# Designing a minibinder for the bleomycin resistance protein

The target is the bleomycin resistance protein from Microbacterium.

Target sequence: MPLTIDEAKTLARSLRDSLPNGVDLSHGQSLDLLSRTLGFADWNELAAQYKQPGFGPAMPVLRVFDVDLARSFYVDVLGFTIDFEYQFEPGLPTFLGVSRGDTSLGLSEHHGDGTPGSVVWVPTRNLDDYRSHVTRGAAGKLRPGIDRDAPGGPTMTIIDPFGNELRFCEPE

Starting binder sequence: MSEIFEFILDHFEKKGPKAVGNYIVFYLKNYRKQGYSADESIELTYERTELFAENSDGKAKEILEKALEDLKNGKFKKYL

Computed backbone of the complex, before any changes:
Amino acid sequence: MPLTIDEAKTLARSLRDSLPNGVDLSHGQSLDLLSRTLGFADWNELAAQYKQPGFGPAMPVLRVFDVDLARSFYVDVLGFTIDFEYQFEPGLPTFLGVSRGDTSLGLSEHHGDGTPGSVVWVPTRNLDDYRSHVTRGAAGKLRPGIDRDAPGGPTMTIIDPFGNELRFCEPE
Amino acid sequence: MSEIFEFILDHFEKKGPKAVGNYIVFYLKNYRKQGYSADESIELTYERTELFAENSDGKAKEILEKALEDLKNGKFKKYL
Repeated sequence: MPLTIDEAKTLARSLRDSLPNGVDLSHGQSLDLLSRTLGFADWNELAAQYKQPGFGPAMPVLRVFDVDLARSFYVDVLGFTIDFEYQFEPGLPTFLGVSRGDTSLGLSEHHGDGTPGSVVWVPTRNLDDYRSHVTRGAAGKLRPGIDRDAPGGPTMTIIDPFGNELRFCEPE
Repeated sequence: MSEIFEFILDHFEKKGPKAVGNYIVFYLKNYRKQGYSADESIELTYERTELFAENSDGKAKEILEKALEDLKNGKFKKYL
């Protein structure tokens, strides 16, 4: 997971403040040491990377027709956590941000995107356990299978109530 | 497919007419965006909604049958 430059500075200060017995490490030395643990020669090299444009993880946005149904399915069945909920004003469409591990999804009531159904491929650890979790969360209403011959590894495909397709794959 | 069908029916029962309305508006707008006429969009959405009504009972069926009537009576024309 990439650190921001401010997070790196904060981590270096925290490291310095946690040193035992008055170990004398300057803030600059802490930055250099942290940078070396991250694979850089020193702080100047690490900081230079942060001056370049870069991307974080993408957040696919899926169309939903009902935010309450989206909560019920994505939180209670699929085990995602709600990170935020956004609505410009009461009565306007809602945007729900959800995540689990490194996967973040937007669930949008905003119209105009076109046809139902997007496909999201989700690299998944411990897929058999996750399948059991989903089956329990759905109280038996969903019993998804695992295609063990799928390209790239065993894959469990779930179609949500809105027609979006999630492919949970344990990569080989 | 039938697994998600029951999940949606359960939601309709729990949340009532607003949830069914959201479903209907979603498909009316999607069919219009695909190029179907207003009349075709109503007919296709009616067929989808009717399937839920035919496979439900009790409160959910009452809500769905009211929504089918509302589709026929033009209540949703503003979404076309």

Every structure and binding outcome here is a computational prediction, not a measurement.

## 1. F to E at position 26

We begin in the binder's second helix, replacing F26 with E. Our reference, the best design so far, is for now the starting sequence. It has no reliable pose on the target, so we cannot say what F26 touches.

The replacement is predicted to be deleterious. The mutant has no dependable pose either, leaving us without contacts to explain the result. We keep F26.

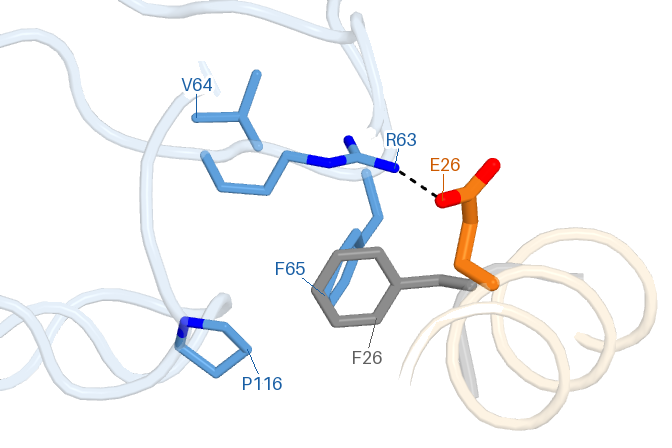
The binder's F to E at position 26 beside target R63, V64, F65 and P116, with the old side chain gray, the new one orange and target residues blue. Here and below, any dashes link polar atoms that lie close in one sampled model; the text follows the consensus of the predictions, so the two can differ.

## 2. N to F at position 22

One turn earlier in that helix, we change the binder's N22, whose partners are also unknown, to F.

This is predicted to be neutral. The pose stays uncertain, so an aromatic ring here is apparently not enough to settle it. The reference stands.

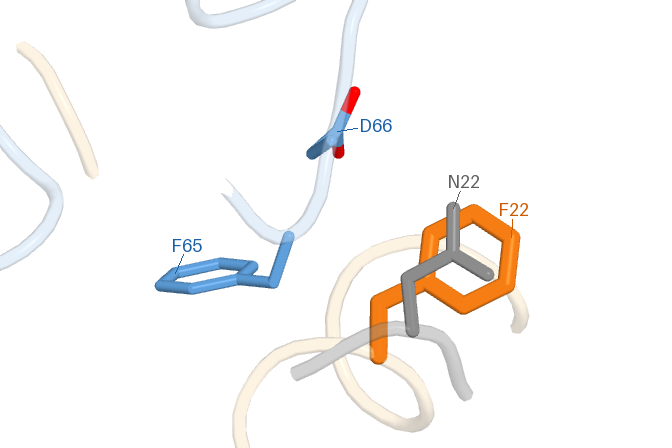
N to F at binder position 22, with target F65 and D66.

## 3. K to Q at position 33

Farther along the second helix, the binder's K33 becomes Q, removing a positive charge. Again we have no trustworthy contacts for the old residue.

The replacement is predicted to be tolerated, with no real gain or loss. The binder's placement is still unresolved, and we leave this change behind.

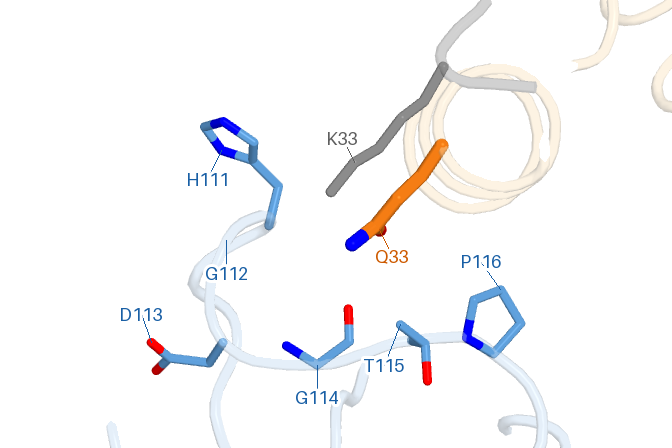
K to Q at binder position 33, with target residues H111 through P116.

## 4. H to Y at position 11

Now we move to the binder's first helix, where H11, with no established partners, becomes the larger Y.

Predicted affinity is lower. With neither design reliably placed, we cannot trace the loss to any interaction. H11 stays.

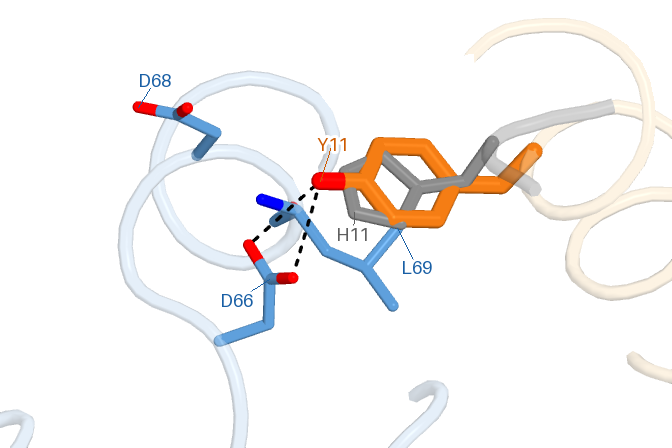
H to Y at binder position 11, with target D66, D68 and L69.

## 5. A to K at position 19

Back in the second helix, the binder's small A19 gives way to a long, charged K. What the alanine touches is uncertain.

The change is predicted to diminish binding. This mutant also lacks a convincing pose, so the cause remains open, and we retain A19.

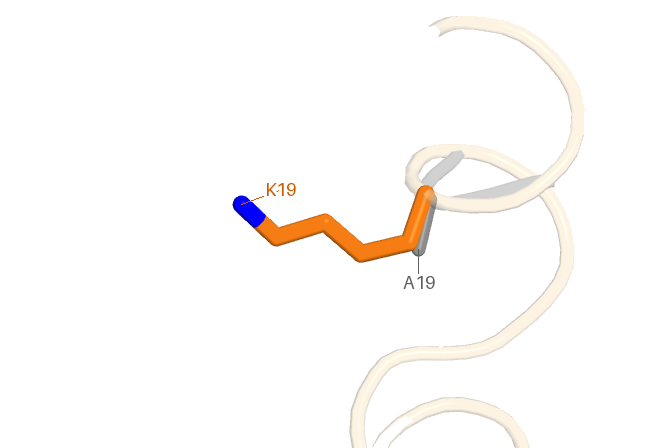
A to K at binder position 19, with the old binder laid onto the new pose and no target residue close enough to draw.

## 6. K to D at position 33

We return to the binder's K33, still without known partners, and reverse its charge with D.

This replacement is predicted to be beneficial. We now have a credible pose, in which D33 forms a hydrogen bond with the target's H111. Since Q made no difference here, losing the lysine seems insufficient, and the short, negatively charged side chain probably suits the histidine. This mutant becomes the reference.

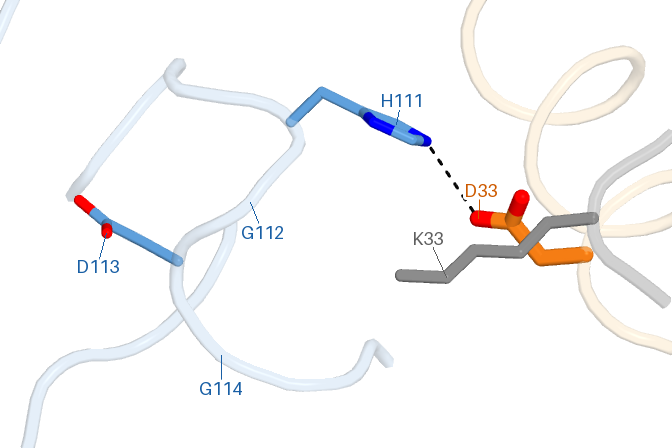
K to D at binder position 33, with target H111, G112, D113 and G114.

## 7. F to L at position 7

With a pose in hand, we can see that F7, in the binder's first helix, rests in a largely hydrophobic patch formed by the target's L69, S72, F73, V77 and P161. We replace it with L.

The swap is predicted to be harmless, though no improvement. Of that patch, L7 reaches only F73. Elsewhere, the binder's E3 picks up contact with target K141, and its F26 with target V64. These shifts may offset the lost packing, while leucine keeps the site nonpolar. We stay with F7.

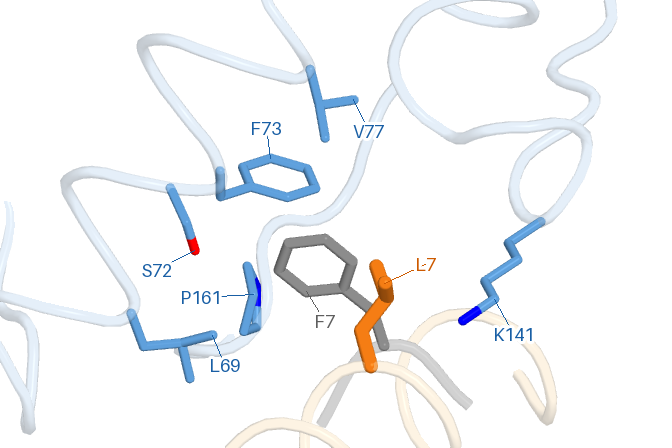
F to L at binder position 7, with target L69, S72, F73, V77, K141 and P161.

## 8. F to R at position 7

Next the binder's F7, seated in that same patch around the target's F73, becomes R.

Here the prediction is severely damaging, and the binder no longer has a reliable pose. The likely reason is the cost of burying a charge among nonpolar groups. Together with the leucine result, this suggests that hydrophobic character matters more here than the ring itself. The reference is unchanged.

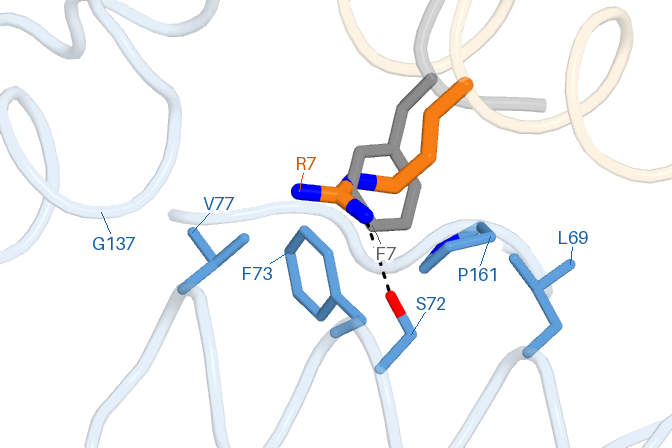
F to R at binder position 7, with target L69, S72, F73, V77, G137 and P161.

## 9. K to Q at position 29

K29, in the binder's second helix, lies against the target's H111. We change it to Q.

This is predicted to boost binding greatly. Q29 keeps the H111 contact and adds a hydrogen bond to the target's R63. A neutral amide can accept a hydrogen bond from arginine, whereas lysine offers only a repelling charge, which plausibly explains the gain. Our new reference carries both Q29 and D33.

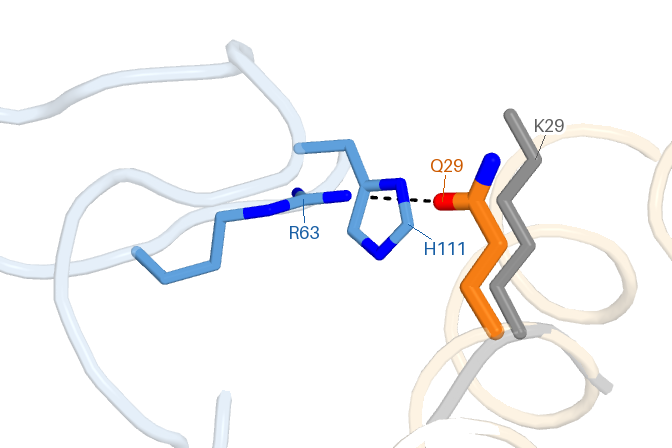
K to Q at binder position 29, with target R63 and H111.

## 10. E to R at position 3

Near the start of the first helix, the binder's E3 touches the target's L142 and hydrogen-bonds to the backbone of its R143. We put R in its place.

The replacement is predicted to be harmful. R3 only grazes target K141 and L142, and the backbone bond is gone. With both K141 and R143 on this target loop, a positive side chain is probably a poor match. We keep E3.

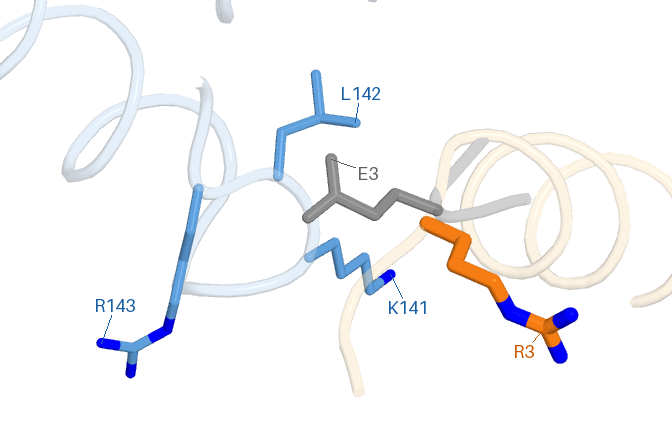
E to R at binder position 3, with target K141, L142 and R143.

## 11. H to K at position 11

The binder's H11 now has clear partners: it hydrogen-bonds to the target's D66 and nestles against D66, D68 and L69. We change it to K.

Predicted affinity is far lower, and the pose becomes unreliable. Lysine might look attractive beside aspartates, but charge alone evidently does not suffice. Tyrosine also fared worse, so the site probably depends on histidine's compact shape and hydrogen-bonding geometry. H11 remains.

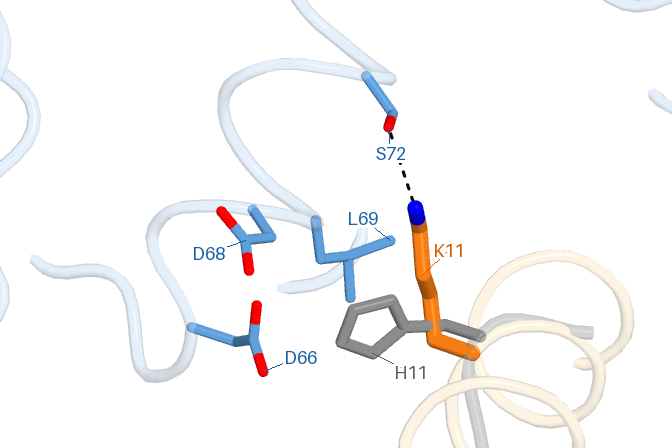
H to K at binder position 11, with target D66, D68, L69 and S72.

## 12. N to K at position 30

In the second helix, the binder's N30 leans on the target's P116. This mutant has K there.

The change is predicted to be strongly deleterious. K30 still meets P116, but the binder's Q29 loses its hydrogen bond to target R63, and its K15 loses touch with target D68. The local contact does not explain the drop, though the longer, charged side chain may shift how the binder sits. We hold on to N30.

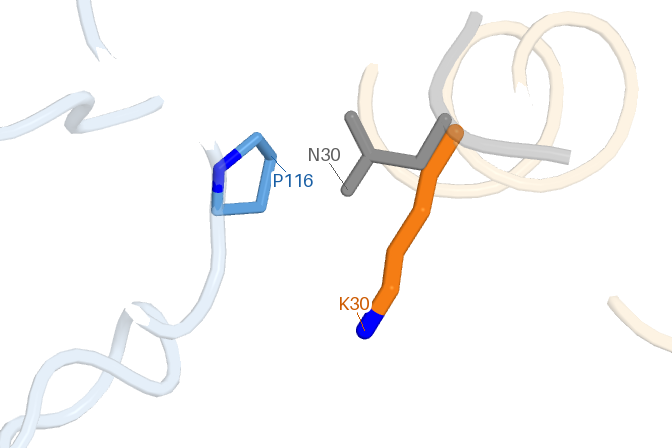
N to K at binder position 30, with target P116.

## 13. F to W at position 26

We revisit the binder's F26, which now sits against the target's R63, F65, P116 and F162, and enlarge it to W.

This is predicted to diminish binding sharply. W26 touches target R63, V64, F65 and P116, but not F162. The binder's N22 also parts from target F65, and its Q29 loses the bond to R63. The bulkier ring probably displaces these neighbors. Since E was also unfavorable, the site seems to need a nonpolar group of about phenylalanine's size, and F26 stays.

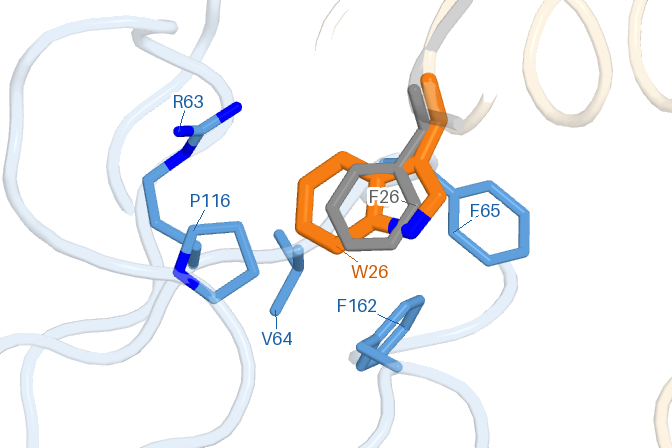
F to W at binder position 26, with target R63, V64, F65, P116 and F162.

## 14. N to K at position 22

In the current reference, the binder's N22 contacts the target's F65 and hydrogen-bonds to its D66. We substitute K.

The replacement is predicted to be advantageous. K22 lies against D66, without the old hydrogen bond or the F65 contact. Elsewhere, binder E3 gains contact with target K141, while binder K15 loses contact with target D68. The contacts alone show no obvious gain, but general attraction between lysine and aspartate could account for it, something the earlier F could not supply. K22 joins the reference.

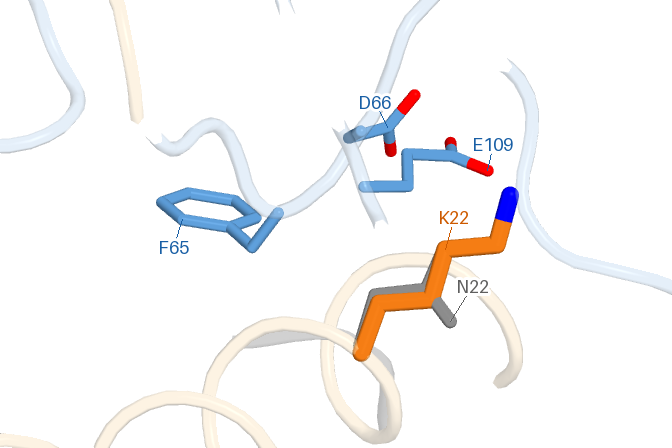
N to K at binder position 22, with target F65, D66 and E109.

## 15. K to E at position 22

Now the binder's new K22, resting against the target's D66, becomes E.

The reversal is predicted to be very harmful. E22 brings a negative charge close to D66. The binder's F26 gains contact with target V64, but its H11 loses target D68. Repulsion is the likely cause, and it fits the whole series: positive K does best, uncharged N and F are comparable, and negative E does poorly. We keep K22.

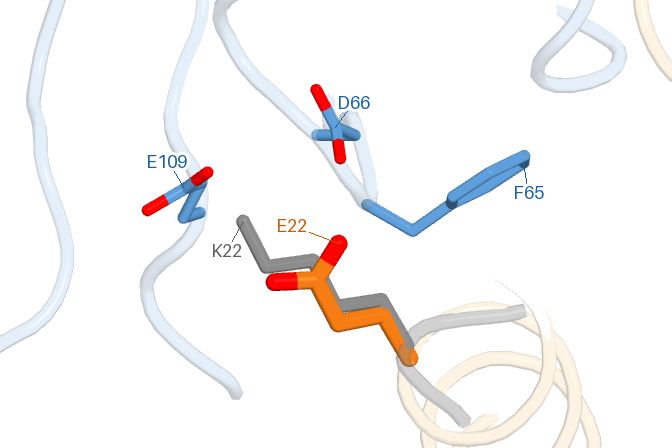
K to E at binder position 22, with target F65, D66 and E109.

## 16. D to E at position 57

D57 sits in a binder loop and makes no consistent contact with the target. We lengthen it to E.

The effect on binding is predicted to be neutral. E57 finds no lasting partner either, as we might expect for a conservative change away from the interface. The reference keeps D57.

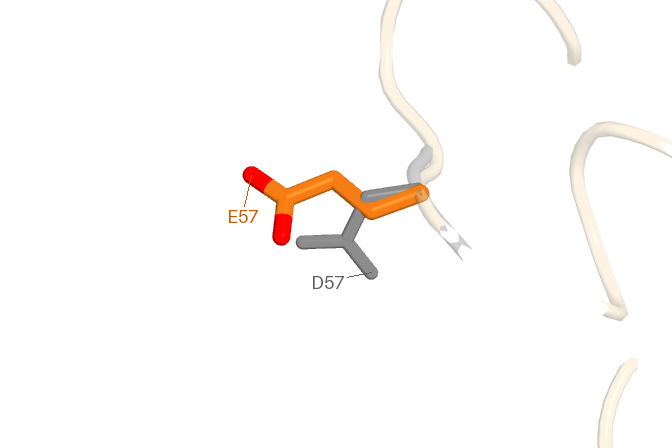
D to E at binder position 57, with no target residue close enough to draw.

## 17. A to L at position 19

The binder's A19, in the second helix, just brushes the target's D66. We replace it with L.

This is predicted to be highly damaging. L19 presses against target F65 and D66, binder K22 forms a salt bridge with D66, and binder H11 reaches target S72. However, H11 loses both its hydrogen bond and its packing with D66, and binder E3 loses target K141. Leucine probably crowds H11 away from its partner, a cost the new contacts cannot repay. As K was unfavorable too, this position seems to need a small residue. We retain A19.

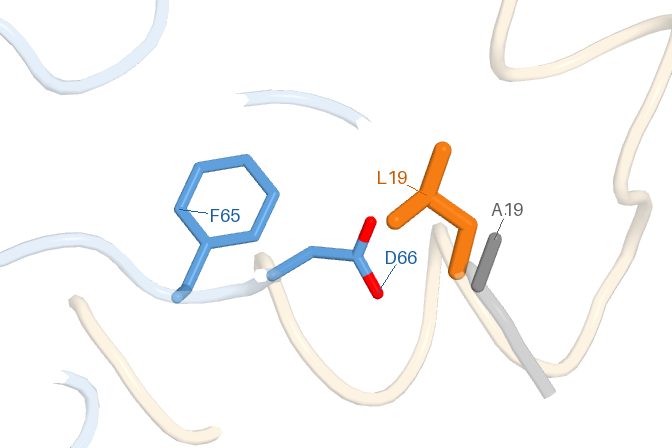
A to L at binder position 19, with target F65 and D66.

## What this target wants from a binder

The best design overall is mutant 14, which combines K to D at position 33, K to Q at position 29 and N to K at position 22. Its predicted affinity is far higher than that of the starting binder, and its interface is modelled with confidence.

Final binder sequence: MSEIFEFILDHFEKKGPKAVGKYIVFYLQNYRDQGYSADESIELTYERTELFAENSDGKAKEILEKALEDLKNGKFKKYL

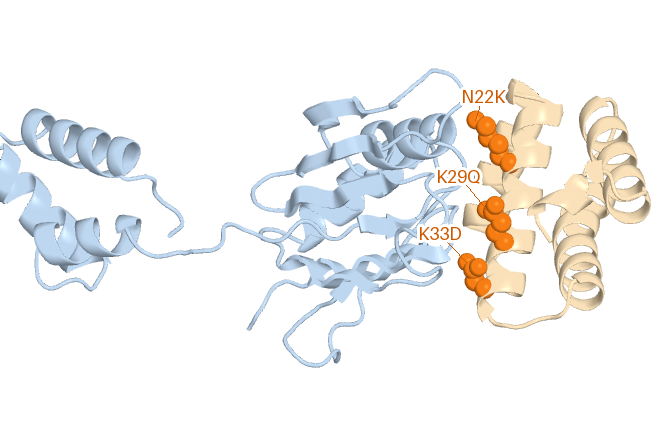
The whole final complex, with the target pale blue, the binder pale orange and side chains that differ from the start as orange spheres.

On the binder's first helix, the predictions favor a hydrophobic core with polar edges. Position 7 takes F, or L, against the patch around target F73. Binder I4 and I8 extend that packing around target P161, though neither was varied. At the edges, binder E3 bonds to the backbone of target R143, and binder H11 to target D66. Modelled salt bridges, also untested, join binder D10 to target K141 and binder K15 to target D68.

On the second helix, they favor a small A at 19, a positive K at 22 beside target D66, and F at 26 against target R63 and F65, with the binder's Y23 also meeting F65. Farther along, they favor a neutral Q at 29 for target R63, N at 30 against target P116, and D at 33 for target H111.

The predictions argue against positive charge at binder positions 3, 7, 29, 30 and 33, negative charge at 22 and 26, extra bulk at 19 and 26, and exchanging H11 for Y or K. Above all, they favor side chains that match the local charge and space while leaving their neighbors' hydrogen bonds intact.